Q: A leucine sits in a glycine-rich loop of the target, a bacterial D-glutamate cyclase-like C-terminal domain-containing protein, and a 67-residue minibinder is designed to cover it.

The target sequence is MNTHRSIEKIVLQNDTRNISSLENFLKPNFINSAAKIILKNKGTVFITTGFYIVYAKASETDGPPGAIALGNALKKIGYKVVYVTDKWSIEILKGMTSDTIIDFPIHDHENSKEFAINLINELKPSVSISIERASLMEDGTYRNWKSQDISQYNAKLDYIFRNTSNTIGIGDGGNEIGMGNLFNEIKKTDGLPDKPAVTKVDELIVSSCSNWGAFGLICSISEIKSVNLLPSLNSAKNLIKKSVDLGAVEGLTGEKKYAVDGRDLDEDSICLNNLHEYLKNKSIL

The starting binder is MAWKEIKKIAWKIYRNEATIETIKELAEINKKHGAVVAAEHLIHVLRESKDPKDQELAKELEKLLKE

How do the two meet?

A: Every structure and effect on binding here is computed, not measured. Binder helices 1 and 3 flank the loop carrying that leucine, the target's Leu252. Each round changes the reference, meaning the best binder so far.

Q: Binder Lys7 hydrogen-bonds to the backbone of target Gly262 and forms a salt bridge with target Glu267. Is binding lost with K7V?

A: Yes, predicted binding declines sharply, and no reliable pose emerges. Valine can make neither polar link, which this version of the binder may depend on.

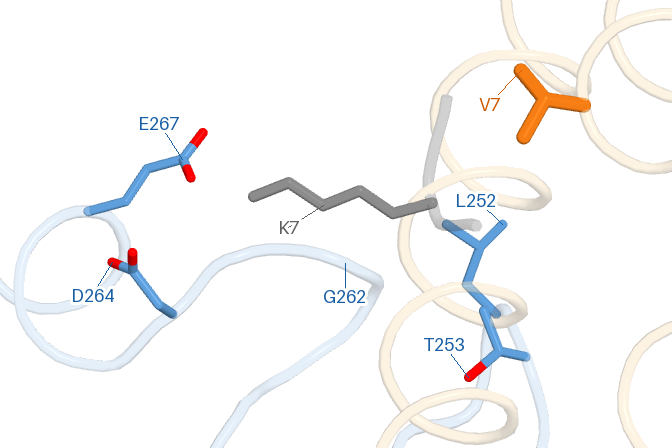
K7V overlaid on the reference pose near target Gly262 and Glu267, with the old side chain gray, the new one orange and target residues blue. Here and below, any dashes link polar atoms that lie close in one sampled model; the discussion ignores those that don't recur across predictions.

Q: Binder Ile6 rests on target Thr253, Val37 on target Gly254, and Ala38 hydrogen-bonds through its backbone to target Glu255. Would I6V, V37I and A38P together make binding worse or better?

A: Far worse in the prediction, with no dependable placement. Proline lacks a backbone NH and may spoil the bond to Glu255, though it is not tested alone.

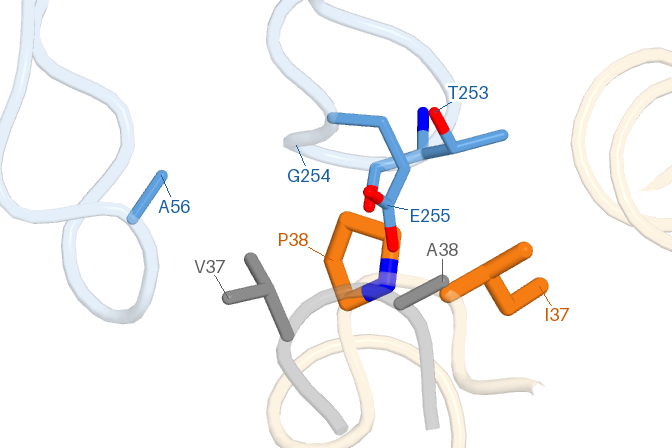
V37I and A38P overlaid on the reference pose near target Gly254 and Glu255.

Q: Binder Glu48 lies against target Gln148. Is E48H bad news for binding?

A: No, neither good nor bad: predicted binding is about the same, so the reference stays. Histidine also lies against Gln148, suggesting that this contact needs no negative charge.

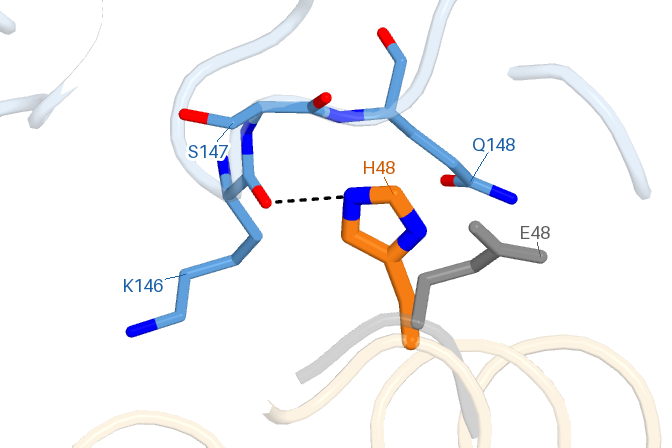
E48H beside target Lys146, Ser147 and Gln148.

Q: Binder Trp3 covers target Glu250, Thr253, Glu255 and Lys257. Ile6 meets target Thr253, Ala10 meets target Leu252, and Arg15 hydrogen-bonds to the backbone of target Thr16. Is binding lost with W3E, I6V, A10N and R15Y?

A: Yes, predicted binding falls steeply, leaving the pose uncertain. Swapping a broad ring for an acid beside two target glutamates looks costly, but any of the four could contribute.

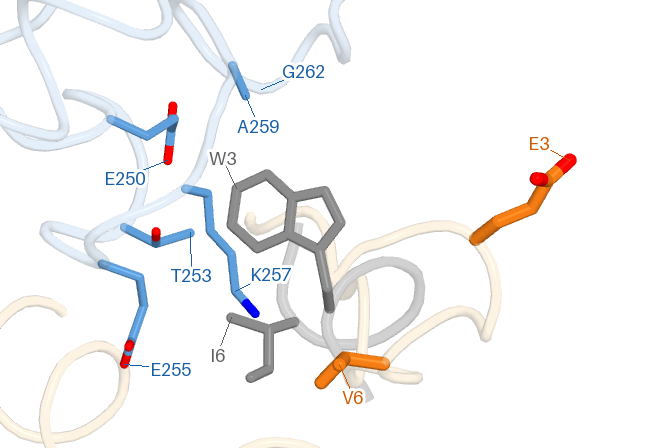
W3E and I6V overlaid on the reference pose near target Glu250, Thr253 and Glu255.

Q: Would R15I alone, replacing the binder arginine that reaches target Thr16, make binding worse or better?

A: Much worse, as modelled, with no convincing complex. Isoleucine's side chain cannot donate a hydrogen bond, so the link to Thr16 probably matters.

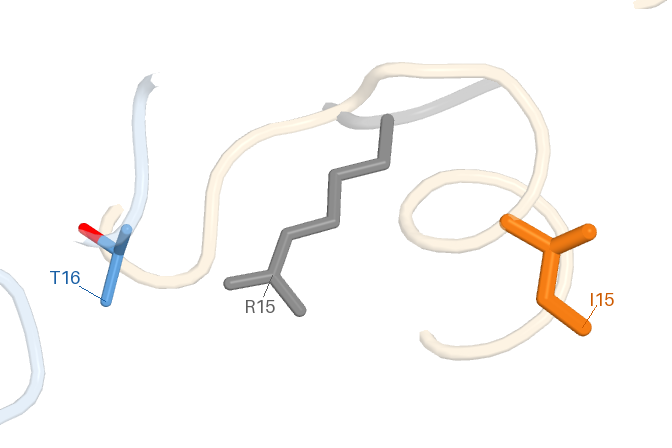
R15I overlaid on the reference pose near target Thr16.

Q: Binder Tyr14 touches target Trp145, Lys146 and Leu252, hydrogen-bonding to the last two. His44 rests on target Tyr55, and Val45 on target Lys146. Are Y14F, H44K and V45A bad news?

A: Yes, very bad news for predicted binding, and the binder finds no clear position. A hydroxyl, a ring and some hydrophobic bulk vanish together, so the cause is unresolved.

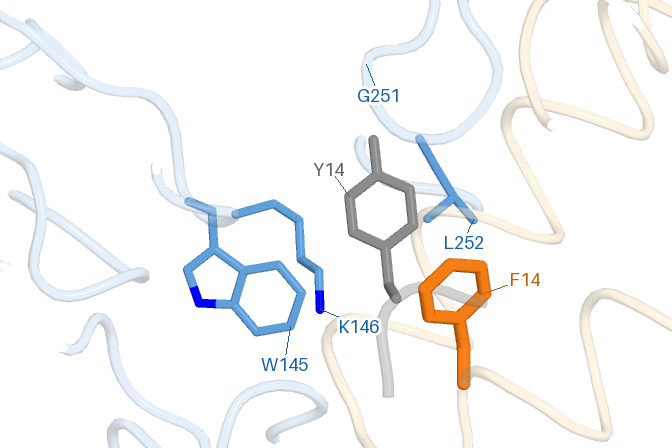
Y14F overlaid on the reference pose near target Trp145, Lys146 and Leu252.

Q: Back at binder Lys7, which links to target Gly262 and Glu267, is binding lost with K7G?

A: Yes, the predicted decline is large, with no trustworthy pose. Like valine, glycine gives up both polar links, and it may also loosen the helix.

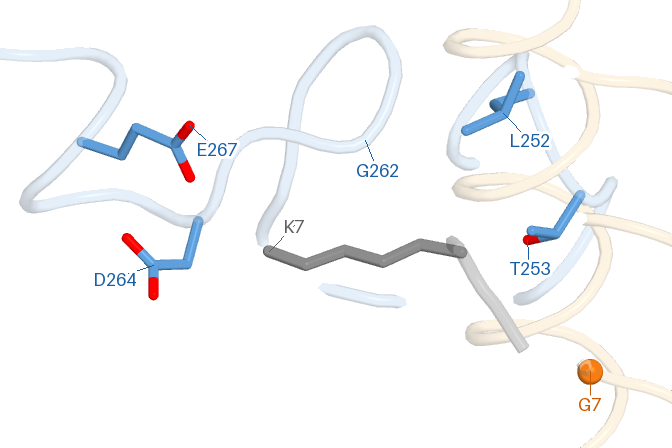
K7G overlaid on the reference pose near target Gly262 and Glu267.

Q: Besides those Lys7 links, binder Glu40 touches target Tyr55 and Glu48 touches target Gln148, while Glu56 has no lasting contact. Would K7V, E40H, E48Q and E56A make binding worse or better?

A: Far worse by prediction, again without a settled pose. K7V alone does as much, and its companions do not rescue it.

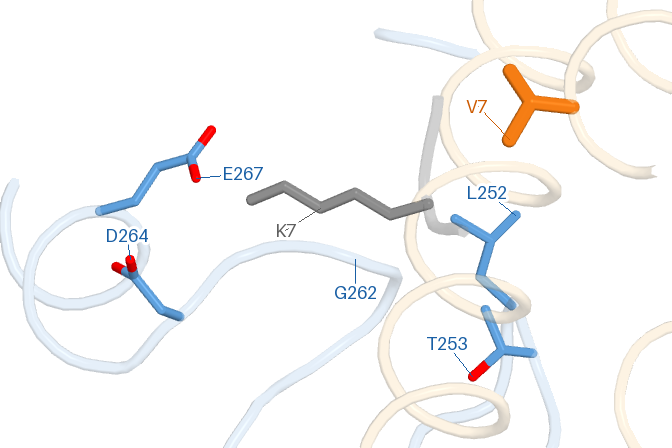
K7V overlaid on the reference pose near target Leu252, Gly262 and Glu267.

Q: Binder Lys7 still pairs with target Glu267, Glu40 meets target Tyr55, and Leu42 grazes target Leu252. Are K7E, E40K and L42H bad news?

A: Yes, expected binding drops heavily, and the placement is unreliable. Glu7 would face the target's acidic Asp264 and Glu267, so repulsion is plausible, although the other changes may add harm.

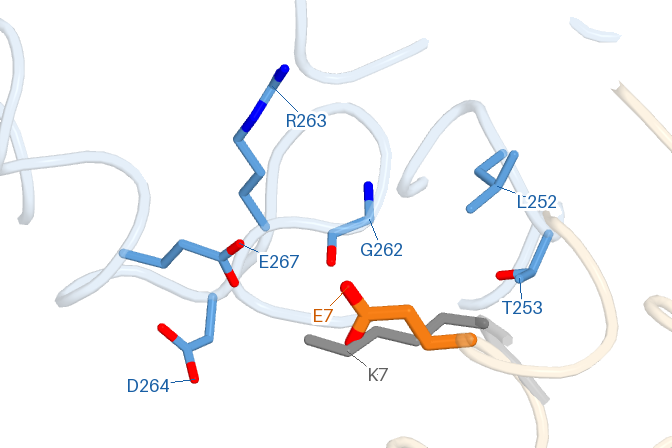
K7E overlaid on the reference pose near target Asp264 and Glu267.

Q: Binder Val36, in the loop before helix 3, has no consistent target contact. Is binding lost with V36L?

A: No, predicted binding improves, and this becomes the reference. Leu36 also stays off the target. Binder Ala38 gains contact with target Thr253 but loses its bond to target Glu255, while binder His41 meets target Gly254. Helix 3 may sit differently, but the contacts do not clearly explain the gain.

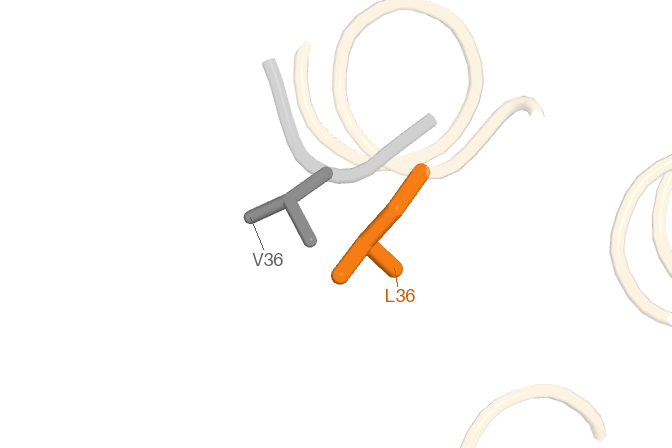
V36L, with no target residue close enough to draw.

Q: Binder Trp11 lies on target Thr16, Arg17 and Leu252, and Ala38 on target Thr253 and Glu255. His44 touches target Tyr55, and Lys50 pairs with target Asp194. Would W11Y, A38T, H44F and K50D make binding worse or better?

A: Much worse in the model, which offers no firm pose. A smaller ring at 11, crowding at 38 or the reversed charge at 50 could each be responsible.

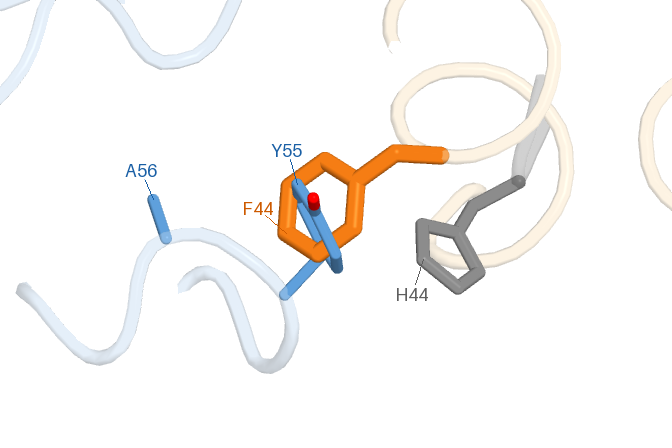
H44F overlaid on the reference pose near target Tyr55 and Ala56.

Q: Binder Ala10 touches target Leu252 and His44 touches target Tyr55, while Glu40 now has no stable contact. Are A10G, E40H and H44Y bad news?

A: Yes, predicted binding is far worse. Gly10 only brushes Leu252, His40 meets Tyr55, and Tyr44 spreads across target Val54, Tyr55 and Gln148. Binder Lys7 trades its bonds to target Gly262 and Glu267 for a salt bridge with target Asp264. That shift may hurt, but no single change can be blamed.

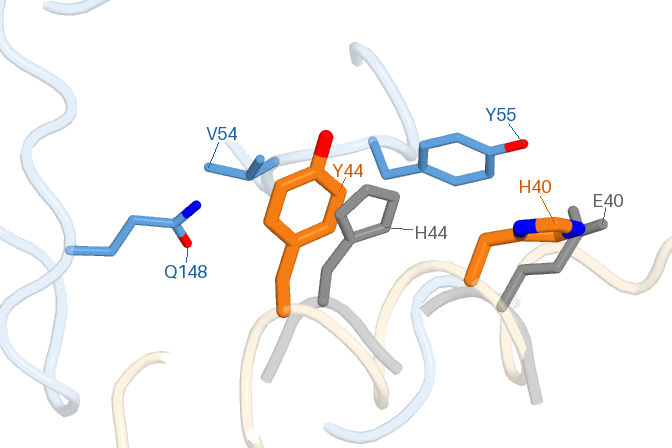
H44Y and E40H beside target Val54, Tyr55 and Gln148.

Q: Binder Tyr14 contacts target Trp145, Lys146 and Leu252, Ala38 contacts target Thr253 and Glu255, and His44 contacts target Tyr55. Is binding lost with Y14M, A38G and H44Y?

A: No, there is a predicted gain, and all three enter the reference. Met14 keeps the packing on Trp145 and Lys146 without tyrosine's hydrogen bonds. Gly38 restores the backbone bond to Glu255, and Tyr44 covers target Val54 and Tyr55 while hydrogen-bonding to target Gln148. Helix 3 plausibly fits more snugly, though the credit cannot be divided. Binder Lys7 and Lys50 both lose their salt bridges.

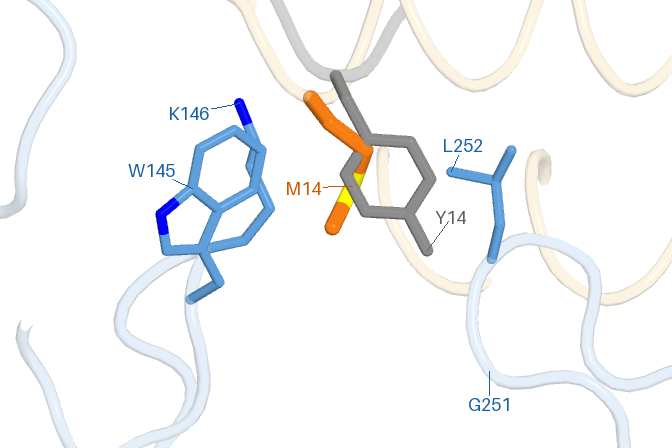
Y14M beside target Trp145, Lys146 and Leu252.

Q: Binder Lys7 now rests on target Leu252 and Gly262, still bonding to the latter. Ala10 touches Leu252, Glu48 grazes target Gln148, and Lys50 has no regular partner. Would K7V, A10G, E48H and K50S make binding worse or better?

A: Better, by prediction, and all four are carried forward. Val7 keeps both packing contacts, Gly10 skims Leu252, His48 settles on Gln148, and Ser50 hydrogen-bonds to the backbone of target Lys146. Valine may be tolerable now because the salt bridge at 7 is already gone and other anchors have formed, but no change is isolated.

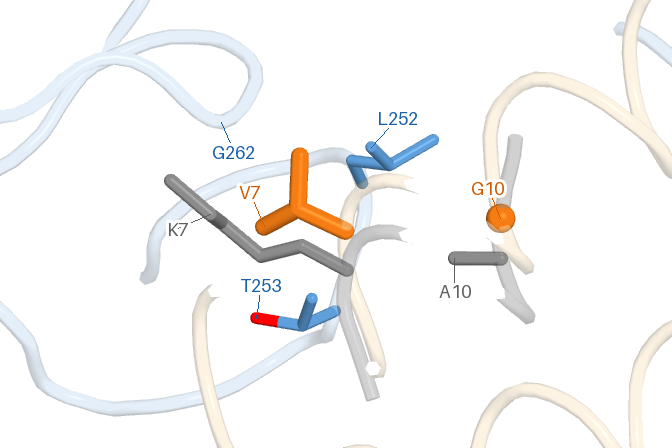
K7V and A10G beside target Leu252, Thr253 and Gly262.

Q: Binder Ala39, in helix 3, makes no persistent target contact. Is A39P bad news?

A: Yes, predicted binding declines severely, with no credible pose, so the reference stays. Proline may distort the helix next to binder Gly38 and its bond to target Glu255.

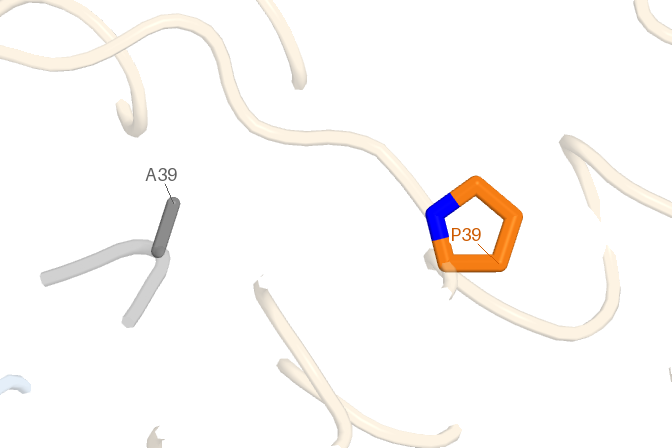
A39P overlaid on the reference pose, with no target residue close enough to draw.

Q: Which design comes out best overall?

A: The one from round 14, with a confidently modelled interface and far better predicted binding than the start. It carries K7V, A10G, Y14M, V36L, A38G, H44Y, E48H and K50S.

Its sequence is MAWKEIVKIGWKIMRNEATIETIKELAEINKKHGALVGAEHLIYVLRHSSDPKDQELAKELEKLLKE

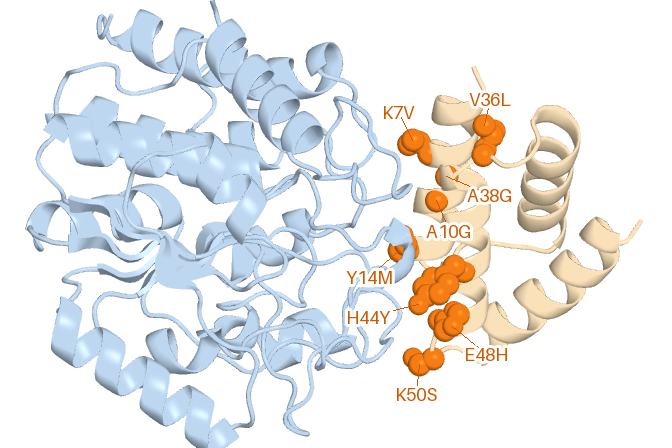
The final complex, with the target pale blue, the binder pale orange and side chains that differ from the start as orange spheres.

Q: What does this target want from a binder?

A: The predictions favor enclosing the target loop around Leu252 with binder Trp3, Ile6, Val7 and Trp11, while binder His41 and Gly38 hydrogen-bond to it. On the target's other loops, they favor Arg15 by Thr16, hydrophobic Met14 on Trp145, Tyr44 across Val54, Tyr55 and Gln148, and polar partners for Lys146, namely Asn16, Ser50 and Asp54. Leucine at 36 helps, apparently indirectly. Most of these preferences come from grouped changes or modelled contacts rather than single substitutions.

Position 7 depends on context. The starting design favors lysine there, whereas the final one accepts valine, with binder Lys4 pairing with target Asp264 and Glu267. The predictions argue against isoleucine at 15, proline early in helix 3, and probably acids at 3 or 7 facing the target's own.